# Substitutions in a minibinder against an IrrE N-terminal-like domain

The target was an IrrE N-terminal-like domain-containing protein from Candidatus Moranbacteria, possibly a single domain of it: MKSYEGINLNAEDIAKAIYDGIKEEMPSEFSLIKWTEENLGIRVKISHTDSKEFKPSGLEYFDPARNIFQIWINSKEPEYRQRFTLCHEIAHIIRNSGLKYGFSTGDIYSAWGEERFCERFAAAFLMPKILFRDKWNSITDGDIWKRARLAKFFGVSGDAIYYRAKELKLGNE

The starting design was a 63-residue minibinder: MPVRRKLYEVDGTEYLVETFLQEDGNYYSYIIDPNGVVVARYEAPELEDEGIEAVIEFVREHR

Backbone model:
């Protein structure tokens, strides 16, 4: 399938702008939450649960009575999953920040647009383009552990490394 | 494109749940109320009806 470039162009640029604007050497998912609250005037509460009854990996909803976004994270998941999930949920909040709570757009049902944005945003925030290219190039393609080493460095899954490299047209070298 | 669209009735309210398969094999679902408003989003490794109903109830109780 050919690219939906118009739909996905802003995720990388927005993630980079926020990452650079945080003024930390390696901003974390918690730095992103703080940025969101301070710059968008949005309250976010993060709850971690290990309850056996909580089956999701992550859950996000807006509480209009308290004017707060609630994010629940399954603490039984691996840490790299929890990090990605949290960035992904924050990406939904950021994308919709120009839309008041309860404001619906036709694009919400075109999940390729919103979901793809949020996946690309989370990847770009956790694996910034320039740093990713530098680290990718610092490890020889012949190293059979290259993907695992990068995954450990960025705190993401091996699949996330694979898809990020593909997105940035790295590999086959 | 969603891999599933299904209606769930919880406490007399009918919700549309649209589910997508993520690249890592997990499912991501949007819970949509009768007015077309997305009231919750969630990610899960399994796509089970009783789990989805439980999520809807959780959101109703905590909103």
């Amino acid at each position: 399938m050919k690219s939906y470039e118009g739909i996905n162009l802003n995720a990388e640029d927005i993630a980079k702008a926020i990452y650079d604007g945080i003024k930390e050497e390696m901003p974390s998912e918690f730095s992103l939450i703080k940025w969101t609250e301070e710059n968008l005037g949005i309250r976010v509460k993060i709850s971690h649960t290990d309850s056996k009854e909580f089956k999701p990996s992550g859950l996000e909803y807006f509480d209009p009575a308290r004017n707060i976004f609630q994010i629940w994270i399954n603490s039984k998941e691996p840490e790299y999953r929890q990090r990605f999930t949290l960035c992904h949920e924050i990406a939904h909040i950021i994308r919709n920040s120009g839309l008041k709570y309860g404001f619906s757009t036709g694009d919400i049902y075109s999940a390729w647009g919103e979901e793809r944005f949020c996946e690309r945003f989370a990847a770009a925030f956790l694996m910034p383009k320039i740093l990713f290219r530098d680290k990718w190039n610092s490890i020889t393609d012949g190293d059979i552990w290259k993907r695992a080493r990068l995954a450990k460095f960025f705190g993401v899954s091996g699949d996330a490394i694979y898809y990020r490299a593909k997105e940035l047209k790295l590999g086959n070298e | 494109m969603p891999v599933r669209r299904k209606l769930y009735e919880v406490d007399g309210t009918e919700y549309l749940v649209e589910t997508f398969l993520q690249e890592d094999g997990n499912y991501y679902s949007y819970i949509i109320d009768p007015n077309g408003v997305v009231v919750a989003r969630y990610e899960a490794p399994e796509l089970e009806d009783e789990g989805i109903e439980a999520v809807i109830e959780f959101v109703r109780e905590h909103r």

Structures and binding changes alike came from computational prediction, not measurement.

The site combined a strand edge, a hydrophobic patch and a polar helical surface. Binder strand 4 paired with target S57, G58 and E60 through the backbones of R41 and E43. Binder helix 1 lay over target L59, Y61 and W72, while binder Y28 and Y30, on strand 3, faced helices bearing H88, E89, H92, E114 and E115. The starting design served as the first running best.

## F20W/Q22Y/V37Y

Given F20W/Q22Y/V37Y, the model expected greatly diminished binding. On binder strand 2, W20 rested on target A111 as the phenylalanine had. Y22 traded a hydrogen bond to target E115 for packing against W112, E115, R116 and E119, and loop position 37 stayed off the interface. Elsewhere, binder D24 lost its salt bridge to target R81, and binder Y28 switched a hydrogen bond from target E89 to E119. The added bulk may have displaced these polar contacts, though no single substitution could be blamed.

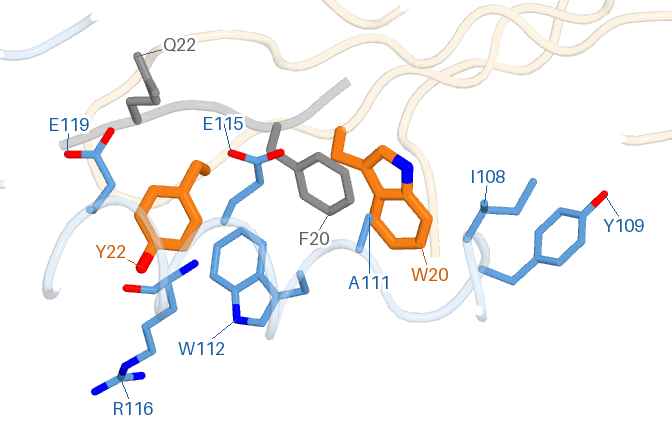
F20W and Q22Y, with old side chains gray, new ones orange and target residues, including A111, W112 and E115, blue. Each close-up shows one of several predicted models, with close polar atoms joined by dashes; some don't hold up in repeat predictions, and the text doesn't count them.

## Y28D/E43D

Taken as a pair, Y28D/E43D appeared to disfavor predicted binding. Binder Y28 had lain against target H88, E89, H92 and E115, hydrogen bonding to E89 and H92. D28 bonded to both histidines but placed a negative charge beside E115. Binder D43 kept the strand pairing and the salt bridge to target R81, but lost the hydrogen bond to T85 and sat near E89. Repulsion from these target glutamates was a plausible cost.

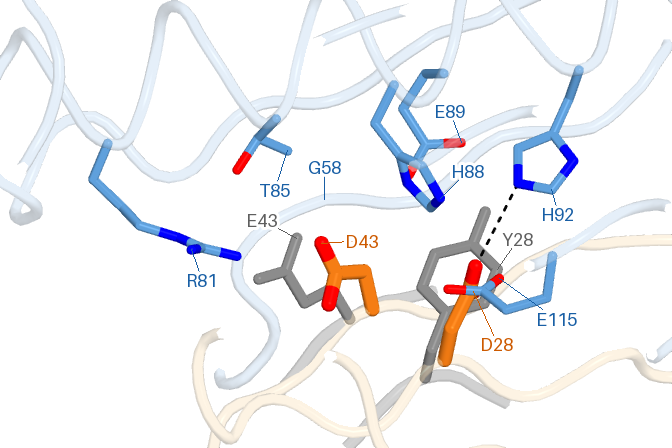
Y28D and E43D among target R81, T85, H88, E89, H92 and E115.

## Y30D

With Y30D, predicted binding went down sharply. The binder's tyrosine had covered target H92, A111 and E114 and hydrogen bonded to E115. The mutant could not be placed reliably, so its contacts were unknown. Aspartate probably both removed the ring's packing and brought a like charge toward the target glutamates.

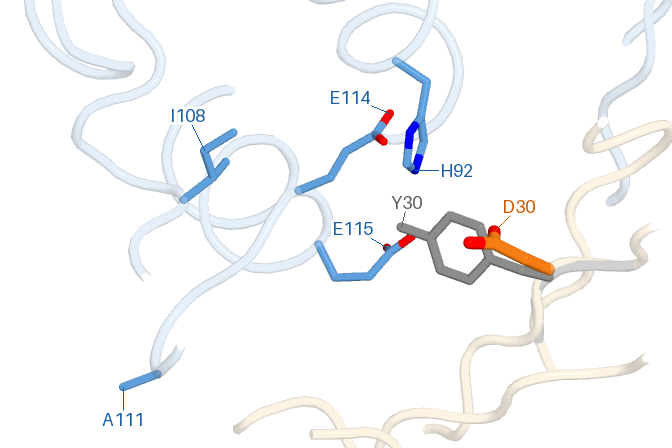
Y30D beside target H92, A111, E114 and E115.

## R41V/E43G

The model's output for R41V/E43G was severely impaired binding. Besides pairing strands, binder R41 had formed salt bridges with target E60 and E114, and binder E43 with target R81. No dependable complex emerged for the mutant. Neither new residue could supply those charges, and glycine may also have loosened strand 4.

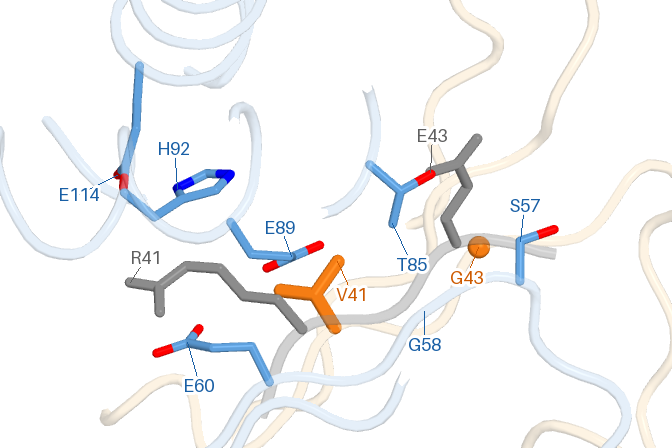
R41V/E43G laid onto the earlier design's pose, near target S57, G58, E60 and E114.

## F58W

Against the running best, the F58W mutant won on predicted affinity. On binder helix 1, F58 had contacted target L59, Y61 and W72. Tryptophan gave up Y61, kept L59 and W72, and reached T49, S51, E53 and F54. Nearby, binder V55 gained contact with target L59, and binder H62 with target W72. The larger indole ring seemed to fill this patch more completely. F58W was carried forward.

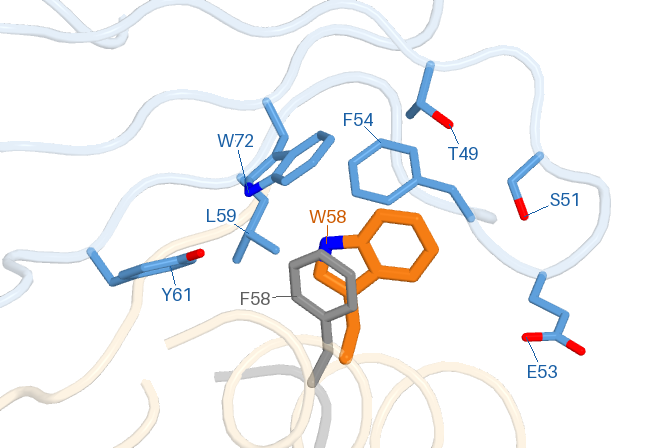
F58W among target T49, S51, E53, F54, L59, Y61 and W72.

## G36V/W58L

Had the binder taken on G36V/W58L, the expected result would have been a large loss of binding. Binder G36, in a loop, had only grazed target T105, whereas W58 had spanned the patch around F54, L59 and W72. The mutant's placement was uncertain. Leucine was probably too small to replace the indole, although valine might also have strained the loop.

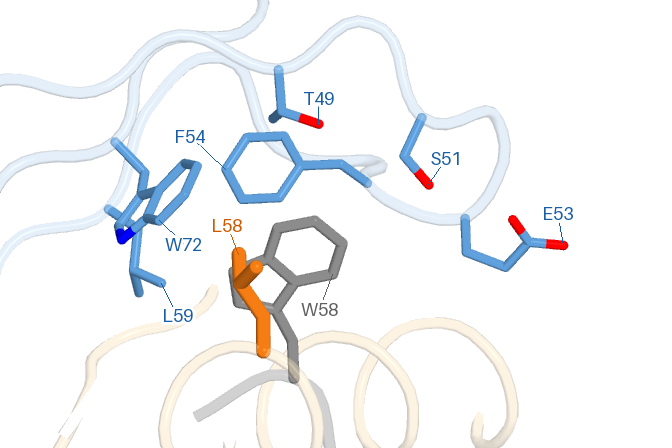
W58L facing target F54, L59, W72 and their neighbors.

## L21Y/Y28H/R41Y

Given L21Y/Y28H/R41Y, the model expected much weaker binding. Binder L21, on strand 2, had made no lasting target contact, but Y28 and R41 had both leaned on target H92, with R41 also bridging to E60. The prediction did not settle on an arrangement. Losing the arginine's charge and the tyrosine's reach could each have contributed.

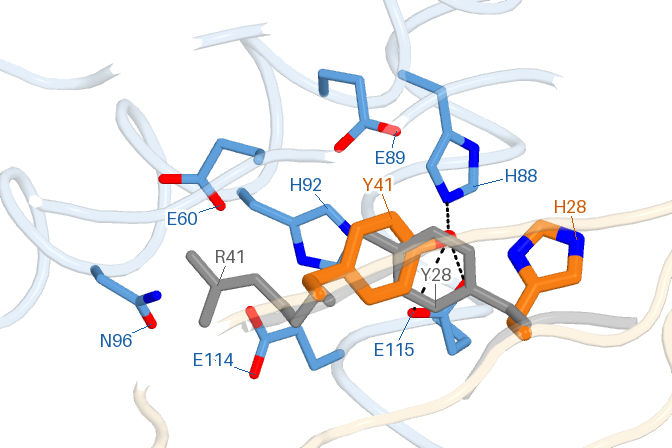
Y28H and R41Y near target E60, H88, E89 and H92.

## R41V/E43R

Taken together, R41V/E43R appeared to disfavor predicted binding strongly. The substitutions removed the strand 4 side chains that had formed salt bridges with target E60 and R81, and no trustworthy complex resulted. Binder E43 had sat close to the like charge of target E89, but reversing its charge brought no rescue, perhaps because arginine would face R81. Since R41V accompanied both E43G and E43R, it might have driven both losses.

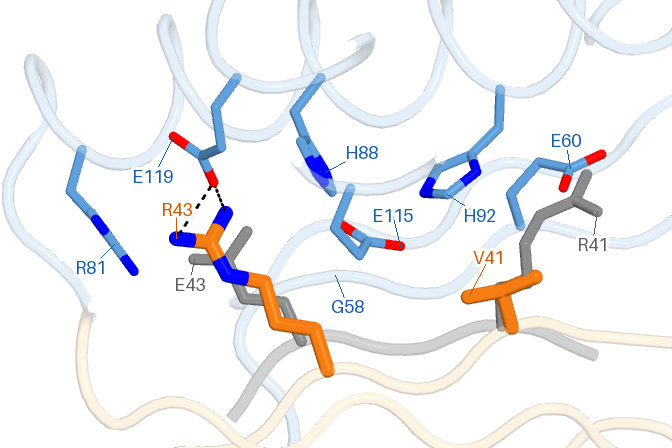
R41V and E43R with target G58, E60, R81 and H92.

## Y28Q

With Y28Q, modelled binding went down. The binder's glutamine still lay against target H88 and E115, but the packing and hydrogen bonds with E89 and H92 were gone. This mutant isolated position 28 and suggested that polarity alone was insufficient. Tyrosine offered both a broad ring and a hydroxyl held far from the backbone.

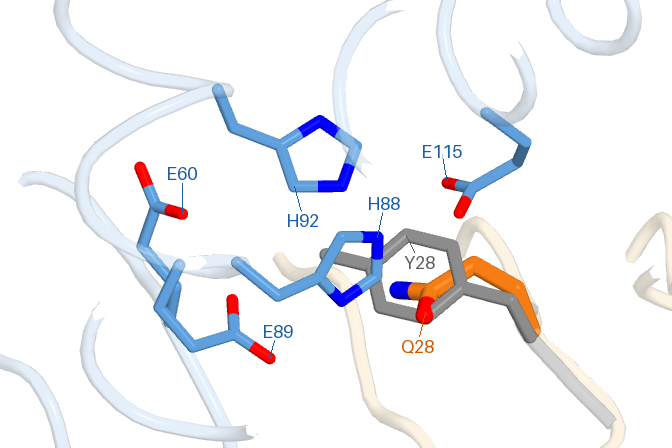
Y28Q among target H88, E89, H92 and E115.

## E23P/V55A

For E23P/V55A, the model returned impaired binding. Binder loop residue E23 had made a salt bridge with target R116 and backbone hydrogen bonds to E119 and Y163. Proline, which lacks an amide hydrogen and restricts the backbone, merely brushed the latter two. On helix 1, binder A55 kept target L59 but lost P56. The missing loop bonds were a likely cost, though the two effects were not separated.

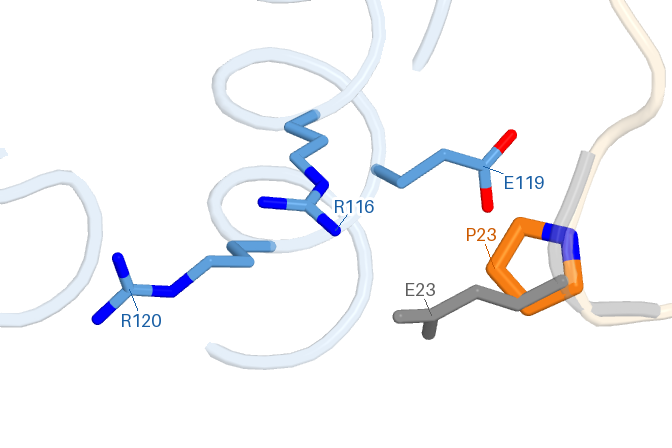
E23P beside target R116, E119 and R120.

## M1H

Against the running best, the M1H mutant roughly tied on predicted affinity. Either residue at the binder's N-terminus only skimmed target W112, and small contact shifts elsewhere had no evident net effect. The substitution was not retained.

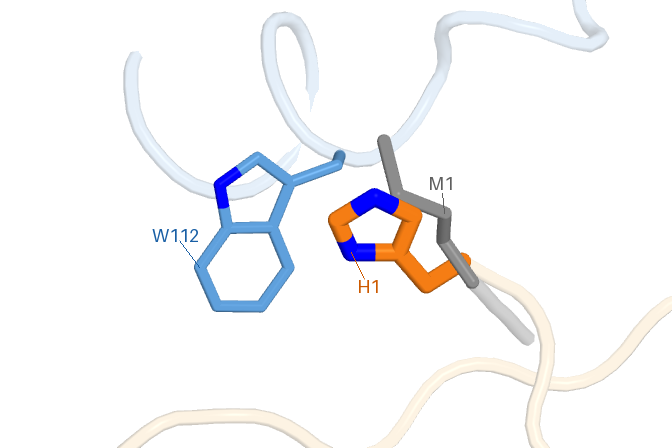
M1H near target W112.

## E23R/Y42F/A44T

When the binder took on E23R/Y42F/A44T, the result was an improvement in predicted binding. Binder R23 kept the backbone bonds to target E119 and Y163, packed against Y163, and formed a salt bridge with E167 in place of the one with R116. It also removed a like charge beside E119.

On binder strand 4, F42 contacted target P56 and L59 as tyrosine had, while T44 firmed up a glancing contact with P56. Better charge matching and closer packing could both have helped. All three substitutions joined F58W in the running best.

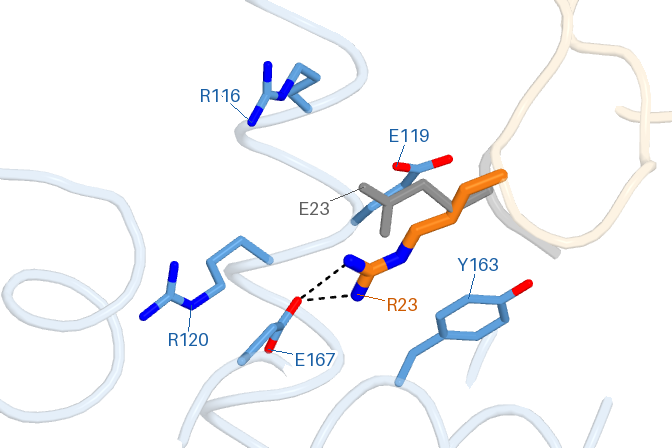
E23R among target R116, E119, Y163 and E167.

## Q22M/A40P

Given Q22M/A40P, the model expected binding to be greatly diminished. Binder Q22 had hydrogen bonded to target H88 and E115, and binder A40 had lightly touched L59, E60 and Y61. No reliable binding mode was found. Proline may have distorted strand 4 next to its pairing with the target, though a cost from methionine could not be excluded.

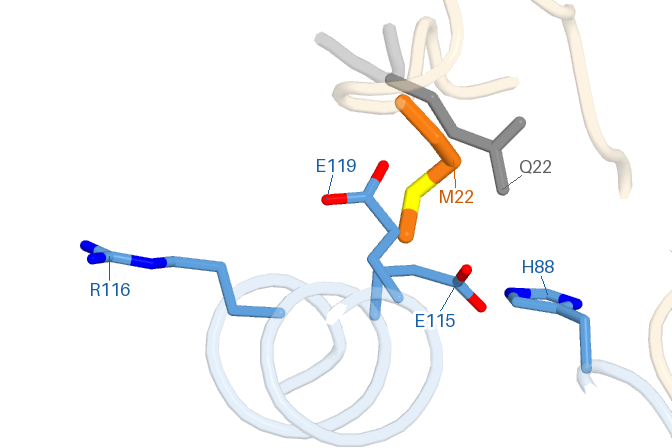
Q22M laid onto the earlier design's pose, near target H88, E115 and E119.

## V39I

Taken on its own, V39I appeared binding-neutral in the prediction. On binder strand 4, valine and isoleucine both made only marginal contact with target Y61 and F62, so the extra carbon apparently found little to fill. V39 was kept.

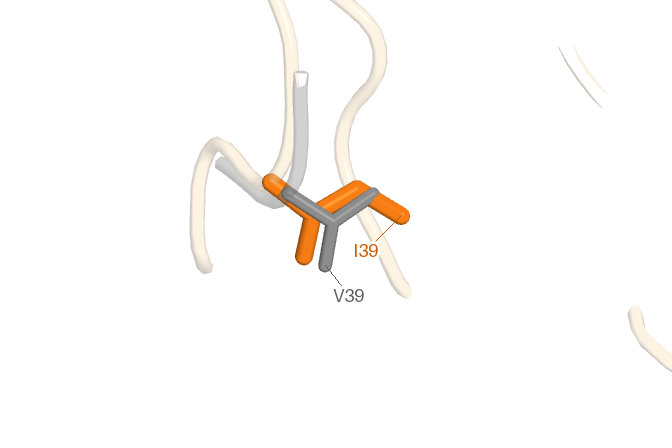
V39I, with no target residue close enough to be drawn.

## R23E/N26L/Y28M

With R23E/N26L/Y28M, computed binding fell steeply. Binder E23 regained target R116, but lost E167 and again sat beside the like charge of E119. On strand 3, L26 lost the asparagine's faint contact with target R81, and M28 retained only E115 of the tyrosine's partners. Binder D24 and E43 also lost their salt bridges to R81. The damage seemed widespread, and the loss of contacts at position 28 echoed Y28Q.

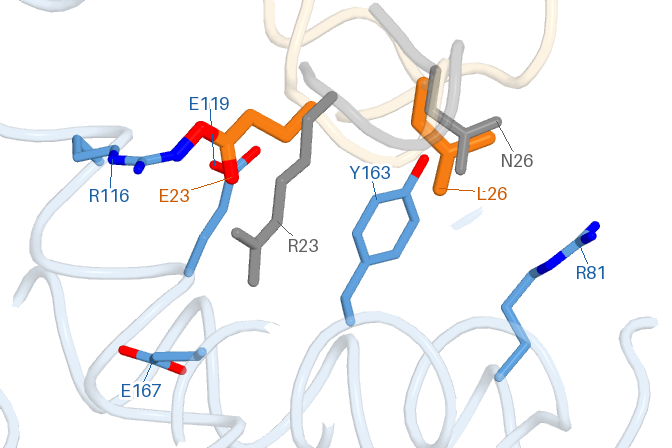
R23E and N26L with target R81, R116, E119, Y163 and E167.

## Q22L/V55T

The model's output for Q22L/V55T was improved binding. Binder L22 gave up hydrogen bonds to target H88 and E115 and lay against E115 and E119, presumably along their aliphatic stems. Binder T55 only grazed target K55, P56 and L59, where valine had rested on P56. Binder R41 and H62 gained hydrogen bonds to target H92 and Y61, respectively, and binder A54 met target K55, while binder V59 lost Y61. These contacts did not clearly explain the gain or assign it to either substitution. Both were carried forward.

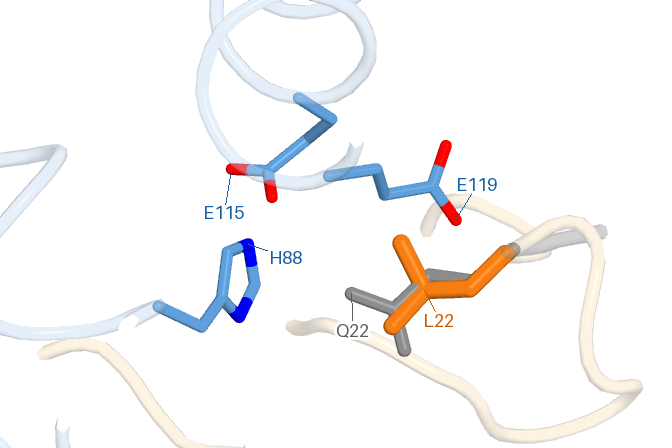
Q22L beside target H88, E115 and E119.

## Q22L/E23R/Y42F/A44T/V55T/F58W

The overall best design, predicted to bind far better than the start and with a confidently modelled interface, was: MPVRRKLYEVDGTEYLVETFLLRDGNYYSYIIDPNGVVVARFETPELEDEGIEATIEWVREHR

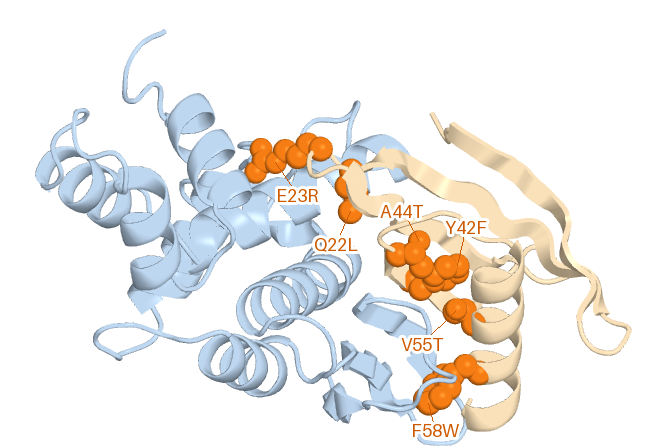
The final complex, with the target pale blue, the binder pale orange and side chains that differ from the start as orange spheres.

## What the target wanted from a binder

The predictions favored an intact binder strand 4 paired with target S57, G58 and E60, with binder R41 meeting the acidic E60 and E114 and binder E43 reaching T85. They favored tyrosines at binder positions 28 and 30 against the histidine- and glutamate-bearing helices, and tryptophan at 58 across target F54, L59 and W72. Single substitutions supported these three aromatic choices. Binder R23 near target E167, along with L22, F42, T44 and T55, was favored only as tested in combinations, while the changes at peripheral positions 1 and 39 made little difference.

The predictions disfavored mutants that placed aspartate against the acidic helices, shrank the aromatic anchors, removed R41, or put proline into the contact loop or strand 4. Adding aromatic bulk on strand 2 also fared poorly in the one combination tried.